Nanobody substitutions against a C40 family peptidase

The target is a C40 family peptidase from Enterobacterales, possibly a single domain of the full protein.

Target sequence: MSKFYSKWKGVKYKWGGTSMAGIDCSAFTREAFKKLHISLPRTTTEQIKHGTEVQKSNLKIGDLVFFKTTPQQRHVGIYVGNGKFMHASSSKGVTISSLDNPYWVEHYELSKRITS

Starting nanobody, numbered sequentially along the chain: QVQLQESGGGLVQAGGSLRLSCAASGGTSSLIAMAWFRQAPGKAREFAAGILNVFDVGDYEDSVKGRFTISRDNAKNTMYLQMNSLKPEDTAVYYCAAARRYRGGLLWRPGAQDYWGKGTQVTVSS

Here is the predicted structure of the unmutated complex.
Amino acid sequence: MSKFYSKWKGVKYKWGGTSMAGIDCSAFTREAFKKLHISLPRTTTEQIKHGTEVQKSNLKIGDLVFFKTTPQQRHVGIYVGNGKFMHASSSKGVTISSLDNPYWVEHYELSKRITS
Amino acid sequence: QVQLQESGGGLVQAGGSLRLSCAASGGTSSLIAMAWFRQAPGKAREFAAGILNVFDVGDYEDSVKGRFTISRDNAKNTMYLQMNSLKPEDTAVYYCAAARRYRGGLLWRPGAQDYWGKGTQVTVSS
């Protein structure tokens, strides 16, 4: 289990949250990318504009995966290999979920590869 | 300033195992990734396995998947490569490398590495 994930695992979801007291999905990706020395924008709407689109079949560790959870809401996580992504889940807090789970398959939007 | 010191290489029979270590020292807080590359006689230096600090999850070249396991001990600033089921074609000088910049899928190219160790020889006899 990674030290980063172990620190954040189970931190509850909080819309607009940016800390261990509660964090949302795009703030969580920002925290992870700080460890890579990359500054991501605050919102999913801005994050989805960064990097190069990659096909789901070509995902590599560190790629951002985006979902449309409602017509008005976008969700983001980070691919961590083996069909899994790390994210702040609204129902479970910071967790690892499967891209093959029917819910995440149904809501999948696109993926982005961030470089420098 | 960052220095990488490999150890654990040697001569082993096919089917055997070795564990390589790479101790990192100096300004290691800037490192975002570490990796093992290998160079067989007469060939280019090639990626074998790598690890990102944030995920602590290994990425592997196809020919070593399932046989090699990369890991890191953050308290000791040491990366390990457990090599099992070794084959004669695994014979190479193994280099520890480290990077300060994330490059997505291009991270595991030799040109993306900022620091290199001096290498340790692994020889697998048939």

Every structure and every change in binding described here comes from computation, not from measurement.

The first design puts L107->R into CDR3 of the starting nanobody. Due to this substitution, the predicted interaction is reinforced. L107 makes no steady contact with the target, whereas R107 hydrogen bonds to the backbone of target I61. Arginine is a long hydrogen bond donor, well suited to reaching a backbone carbonyl, and the new bond probably outweighs the cost of placing a positive charge near target R113. This design becomes the baseline.

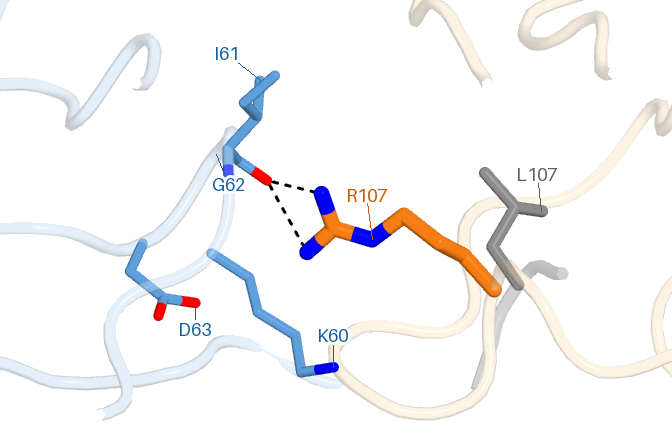
L107->R beside target K60, I61, G62 and D63, with the old side chain in gray, the new one in orange and target residues in blue. The close-ups each come from a single predicted structure, whose polar contacts are dashed; only those that persist from model to model count as bonds in the text.

For the F55->S variant, in CDR2, the interface is predicted to bind far worse. In the baseline, F55 rests against target I61, G62, I78, V80 and M86, a largely hydrophobic patch. With serine, the nanobody cannot be placed on the target with confidence. A small polar side chain presumably leaves uncovered the surface that the phenyl ring buries. F55 stays.

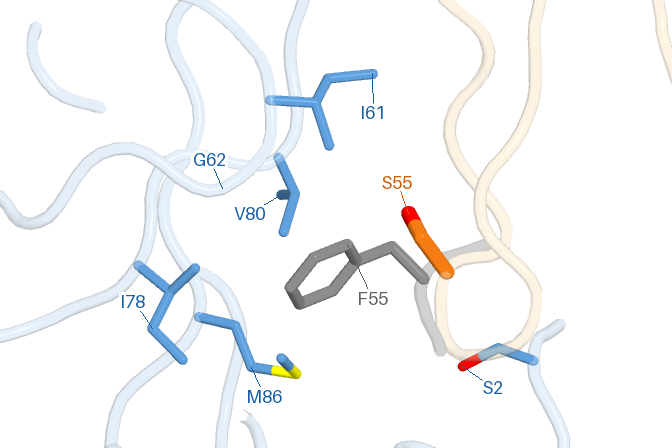
F55->S laid onto the baseline pose, with target S2, I61, G62, I78, V80 and M86.

Honestly, the D56->Y mutant looks like a step backward in the prediction. D56, in CDR2, lies against target M1 and S2 and hydrogen bonds to the backbone of M1. Tyrosine touches the same residues but loses that bond. The start of the target chain may suit a short, charged partner better than a bulky ring, and the baseline keeps D56.

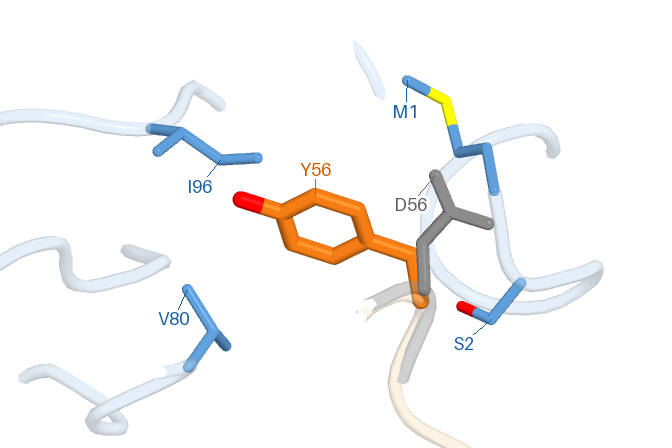
D56->Y near target M1, S2, V80 and I96.

For D59->M, also in CDR2, the computed call is far worse. D59 only grazes target I61, yet the methionine variant has no reliable docked arrangement. So light a contact does not explain so large a drop. The aspartate may matter to the nanobody's own structure, and it is retained.

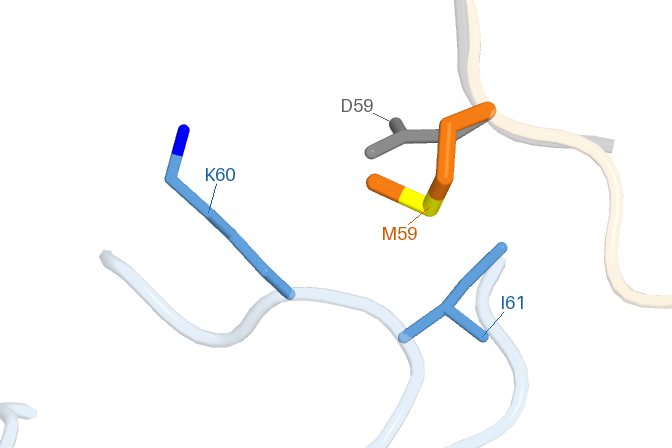
D59->M laid onto the baseline pose, next to target K60 and I61.

Due to Y102->H in CDR3, the modelled interaction is severely undermined. Y102 sits against target L36 and I38, and with histidine the position of the nanobody becomes uncertain. Histidine is still aromatic, but it is smaller and more polar, so it is probably a poorer cover for these aliphatic side chains. The baseline is unchanged.

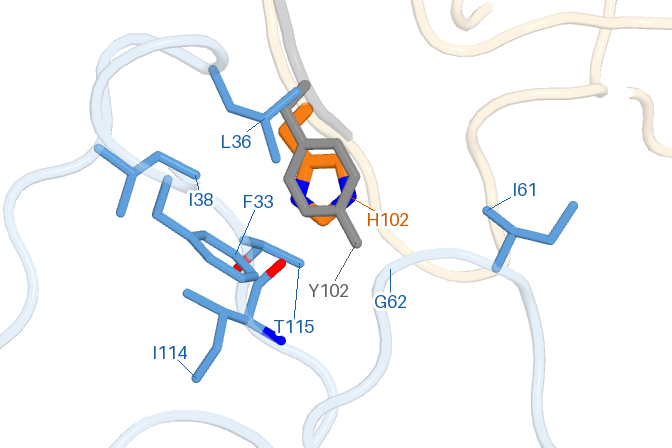
Y102->H among target F33, L36, I38, I61, G62 and I114.

For the I32->W variant, in CDR1, predicted binding is much worse. I32 leans on target L36, at the end of a helix, while the tryptophan design yields no trustworthy complex. Both residues are hydrophobic, so the likely problem is that the large, rigid indole does not fit where isoleucine does. The substitution is dropped.

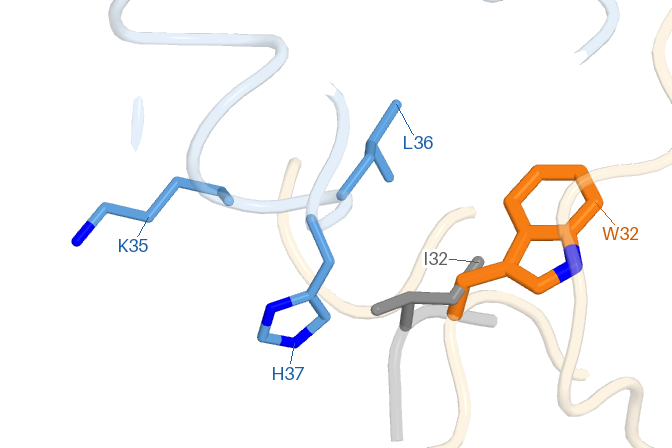
I32->W beside target K35, L36 and H37.

Honestly, the I32->V mutant looks like an improvement in the model. Valine keeps the contact with target L36 and adds one with H37, while nanobody V57 loses its contact with target V80. Valine has the branched, nonpolar character of isoleucine with one carbon fewer, which may let CDR1 settle more closely against the helix end. The baseline now carries L107->R + I32->V.

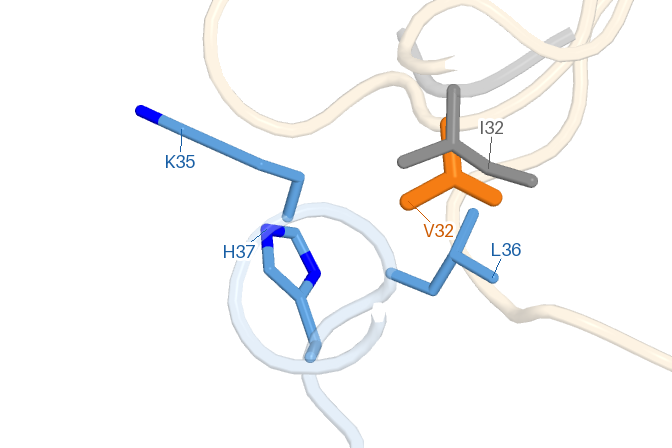
I32->V beside target K35, L36 and H37.

The predicted call on V32->F is far worse. Phenylalanine touches target L36 and H37 just as valine does, but contacts shift in CDR2. Nanobody V57 regains target V80, while V54 loses target F4 and F55 loses target G62. The ring seems to be accommodated only by displacing the neighboring loop, which agrees with the tryptophan result. V32 stays.

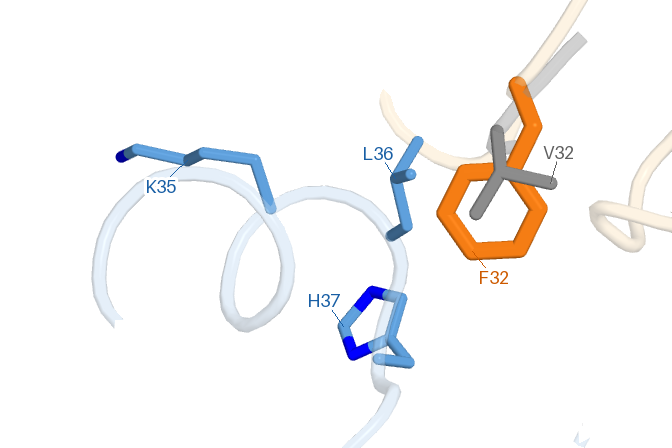
V32->F beside target K35, L36 and H37.

Due to D56->L, the predicted interaction is greatly weakened. In the current baseline, D56 simply rests against target S2, and leucine does the same, so the contacts do not account for the loss. The hydrogen bond to target M1 is already absent here and cannot be the common reason that both tyrosine and leucine fall short. A preference for a small, charged residue at this spot would fit both results. D56 is kept.

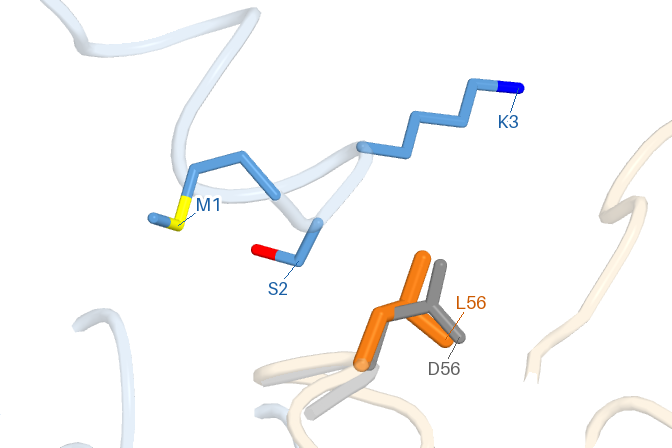
D56->L near target M1, S2 and K3.

For the Y102->M variant, the interface is expected to bind worse. Methionine reaches target L36 and I38, the same partners as tyrosine. Being hydrophobic is apparently not enough, and a flexible chain may cover them less well than a broad, rigid ring. The loss is smaller than with histidine, but Y102 remains in the baseline.

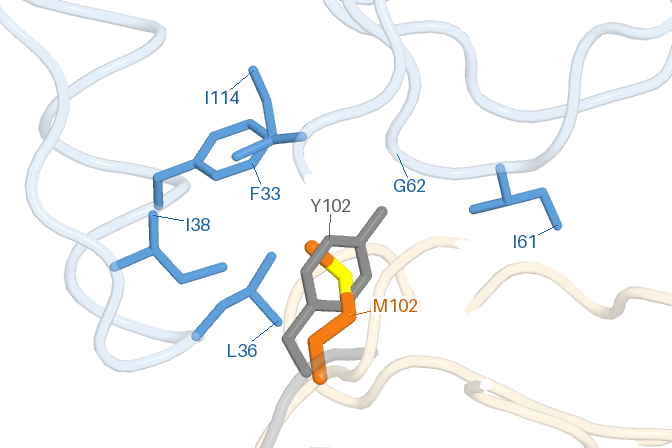
Y102->M among target F33, L36, I38, I61, G62 and I114.

Honestly, the F55->Y mutant looks like a long step backward in the calculation. F55 covers target I61, G62, I78, V80 and M86, whereas the tyrosine design finds no dependable position on the target. The only chemical difference is a hydroxyl at the tip of the ring. The patch may lack either the room for it or a partner to satisfy it once buried. F55 is retained.

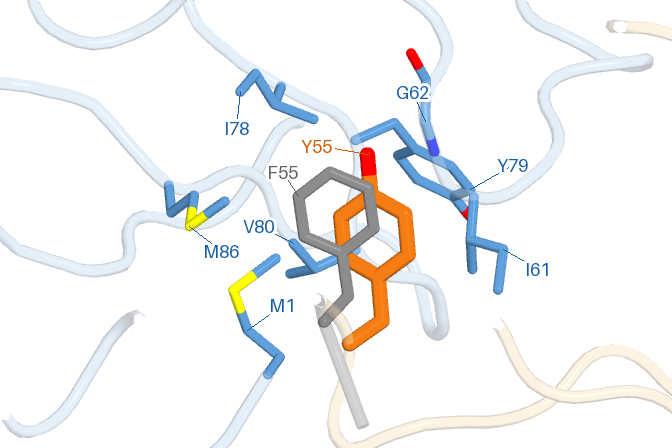
F55->Y with target M1, I61, G62, I78, Y79, V80 and M86.

For N53->I in CDR2, the computed call is far better. Neither asparagine nor isoleucine makes steady contact with the target, so direct contacts do not explain the gain. The change that does appear is nearby, where nanobody F55 now also touches target L36. A branched, nonpolar residue at 53 may pack within the nanobody and hold the loop in a more useful shape. The baseline becomes L107->R + I32->V + N53->I.

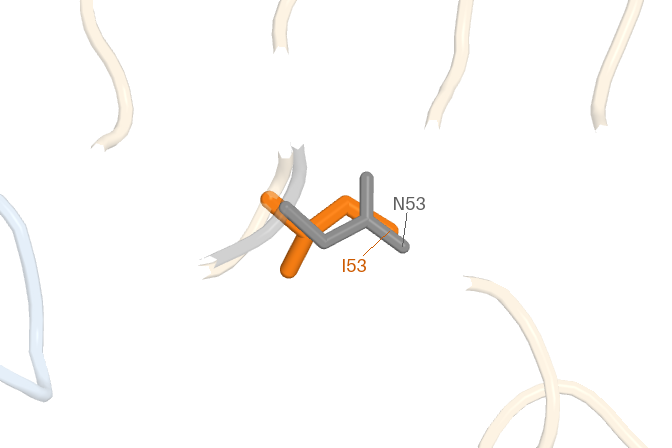
N53->I, with no target residue close enough to be drawn.

Due to V32->Y, the modelled interaction is badly undermined. V32 lies against target L36 and H37, and with tyrosine the complex can no longer be modelled with confidence. Tryptophan, phenylalanine and tyrosine have now all fared poorly here, each in a different baseline, which points to a space too tight for an aromatic ring. V32 stays.

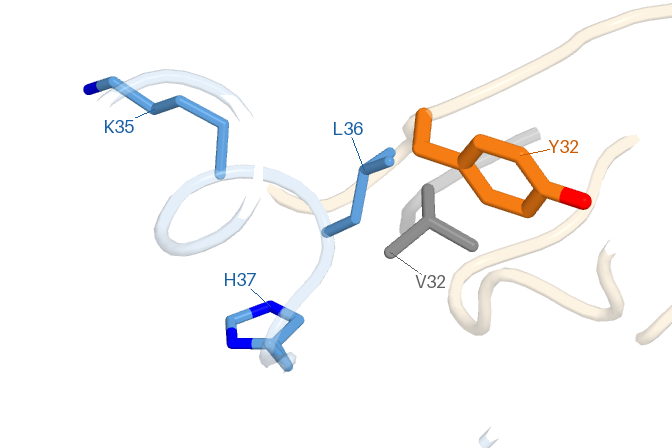
V32->Y beside target K35, L36 and H37.

For the Y102->L variant, predicted binding is far worse. Where tyrosine sits firmly on target L36 and I38, leucine only brushes them, along with I114, T115 and S116. CDR2 contacts change too: nanobody V54 loses its backbone hydrogen bond with target S2, F55 gives up target I61 and G62 and picks up A32, and D59 comes to rest on target I61. Leucine is probably too short to stand in for the ring, allowing the whole nanobody to shift. Y102 is kept.

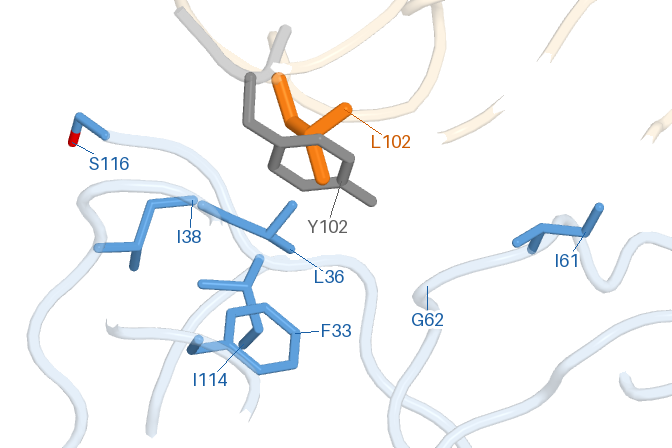
Y102->L among target F33, L36, I38, I61, G62, I114 and S116.

Honestly, the R101->Y mutant, in CDR3, looks like a major step backward in the prediction. R101 has no steady target contact, while tyrosine reaches target S116. Elsewhere, nanobody L52 gains target L36, F55 gains A32 and V57 gains V80. However, F55 leaves target I61 and G62, and R107 loses its hydrogen bond to the I61 backbone. The added contacts appear to be a poor trade for the hold around I61, and the baseline keeps R101.

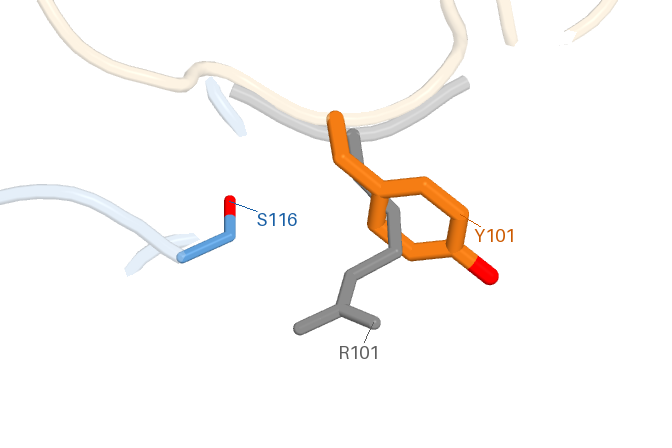
R101->Y next to target S116.

The predicted call on F55->M is far worse. F55 now spans target L36, I61, G62, I78 and V80. Methionine keeps I61 and G62 and reaches M86, but lets go of L36, I78 and V80. Nanobody D59 gains contact with target I61, while the backbone hydrogen bonds from nanobody V54 to target S2 and from nanobody R100 to target H37 disappear. Taken with serine and tyrosine, this suggests the patch needs a side chain that is both broad and fully nonpolar. F55 stays.

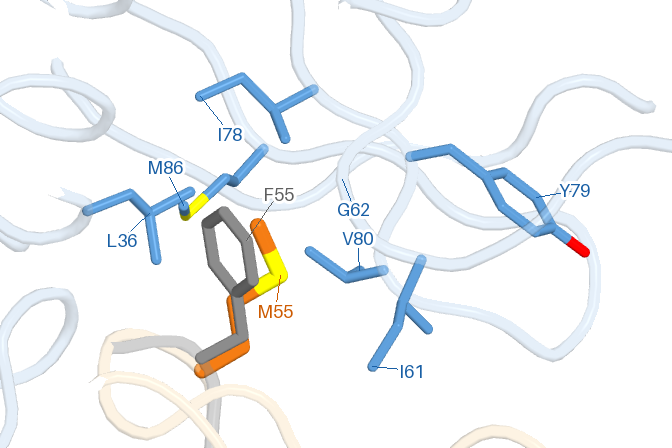
F55->M with target L36, I61, G62, I78, Y79, V80 and M86.

The best design overall is L107->R + I32->V + N53->I, which is predicted to bind far better than the starting nanobody and has a confidently modelled interface.

Final sequence: QVQLQESGGGLVQAGGSLRLSCAASGGTSSLVAMAWFRQAPGKAREFAAGILIVFDVGDYEDSVKGRFTISRDNAKNTMYLQMNSLKPEDTAVYYCAAARRYRGGLRWRPGAQDYWGKGTQVTVSS

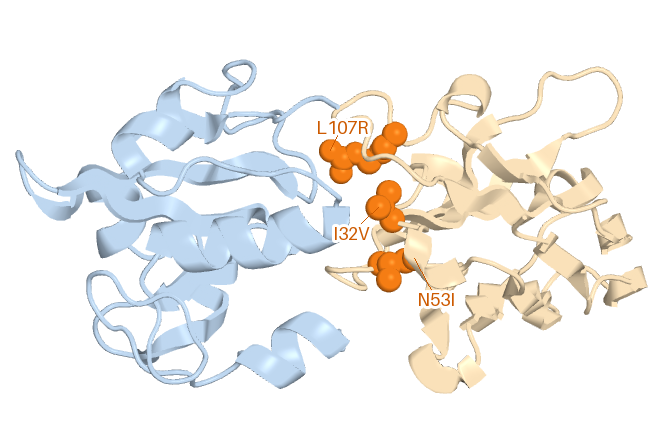
The whole final complex, with the target in pale blue, the nanobody in pale orange and the side chains that differ from the start as orange spheres.

The predictions favor a binder that covers this target's hydrophobic surface around L36, I38, I61, I78 and V80 with closely fitted side chains. Nanobody positions 55 and 102 appear to carry the interface. Position 55 needs phenylalanine, spanning target L36, I61, G62, I78 and V80, and position 102 does best with tyrosine on target L36 and I38. Position 32 favors a small branched residue, valine over isoleucine, against target L36 and H37. Nanobody L52 and V57 on target I61, and V54 on target F4, K35 and L36, complete the nonpolar packing, though none of them is varied here.

Around that core, the predictions favor arginine at nanobody position 107 for its hydrogen bond to the backbone of target I61, and isoleucine at 53, probably as support for CDR2. They also favor keeping nanobody D56, D59 and R101, despite their limited or absent target contact. What they disfavor is an aromatic ring at 32, a polar or flexible replacement at 55, a smaller or more flexible one at 102, a hydrophobic residue at 56 or 59, and extra contacts gained at the cost of the hold on target I61 and G62.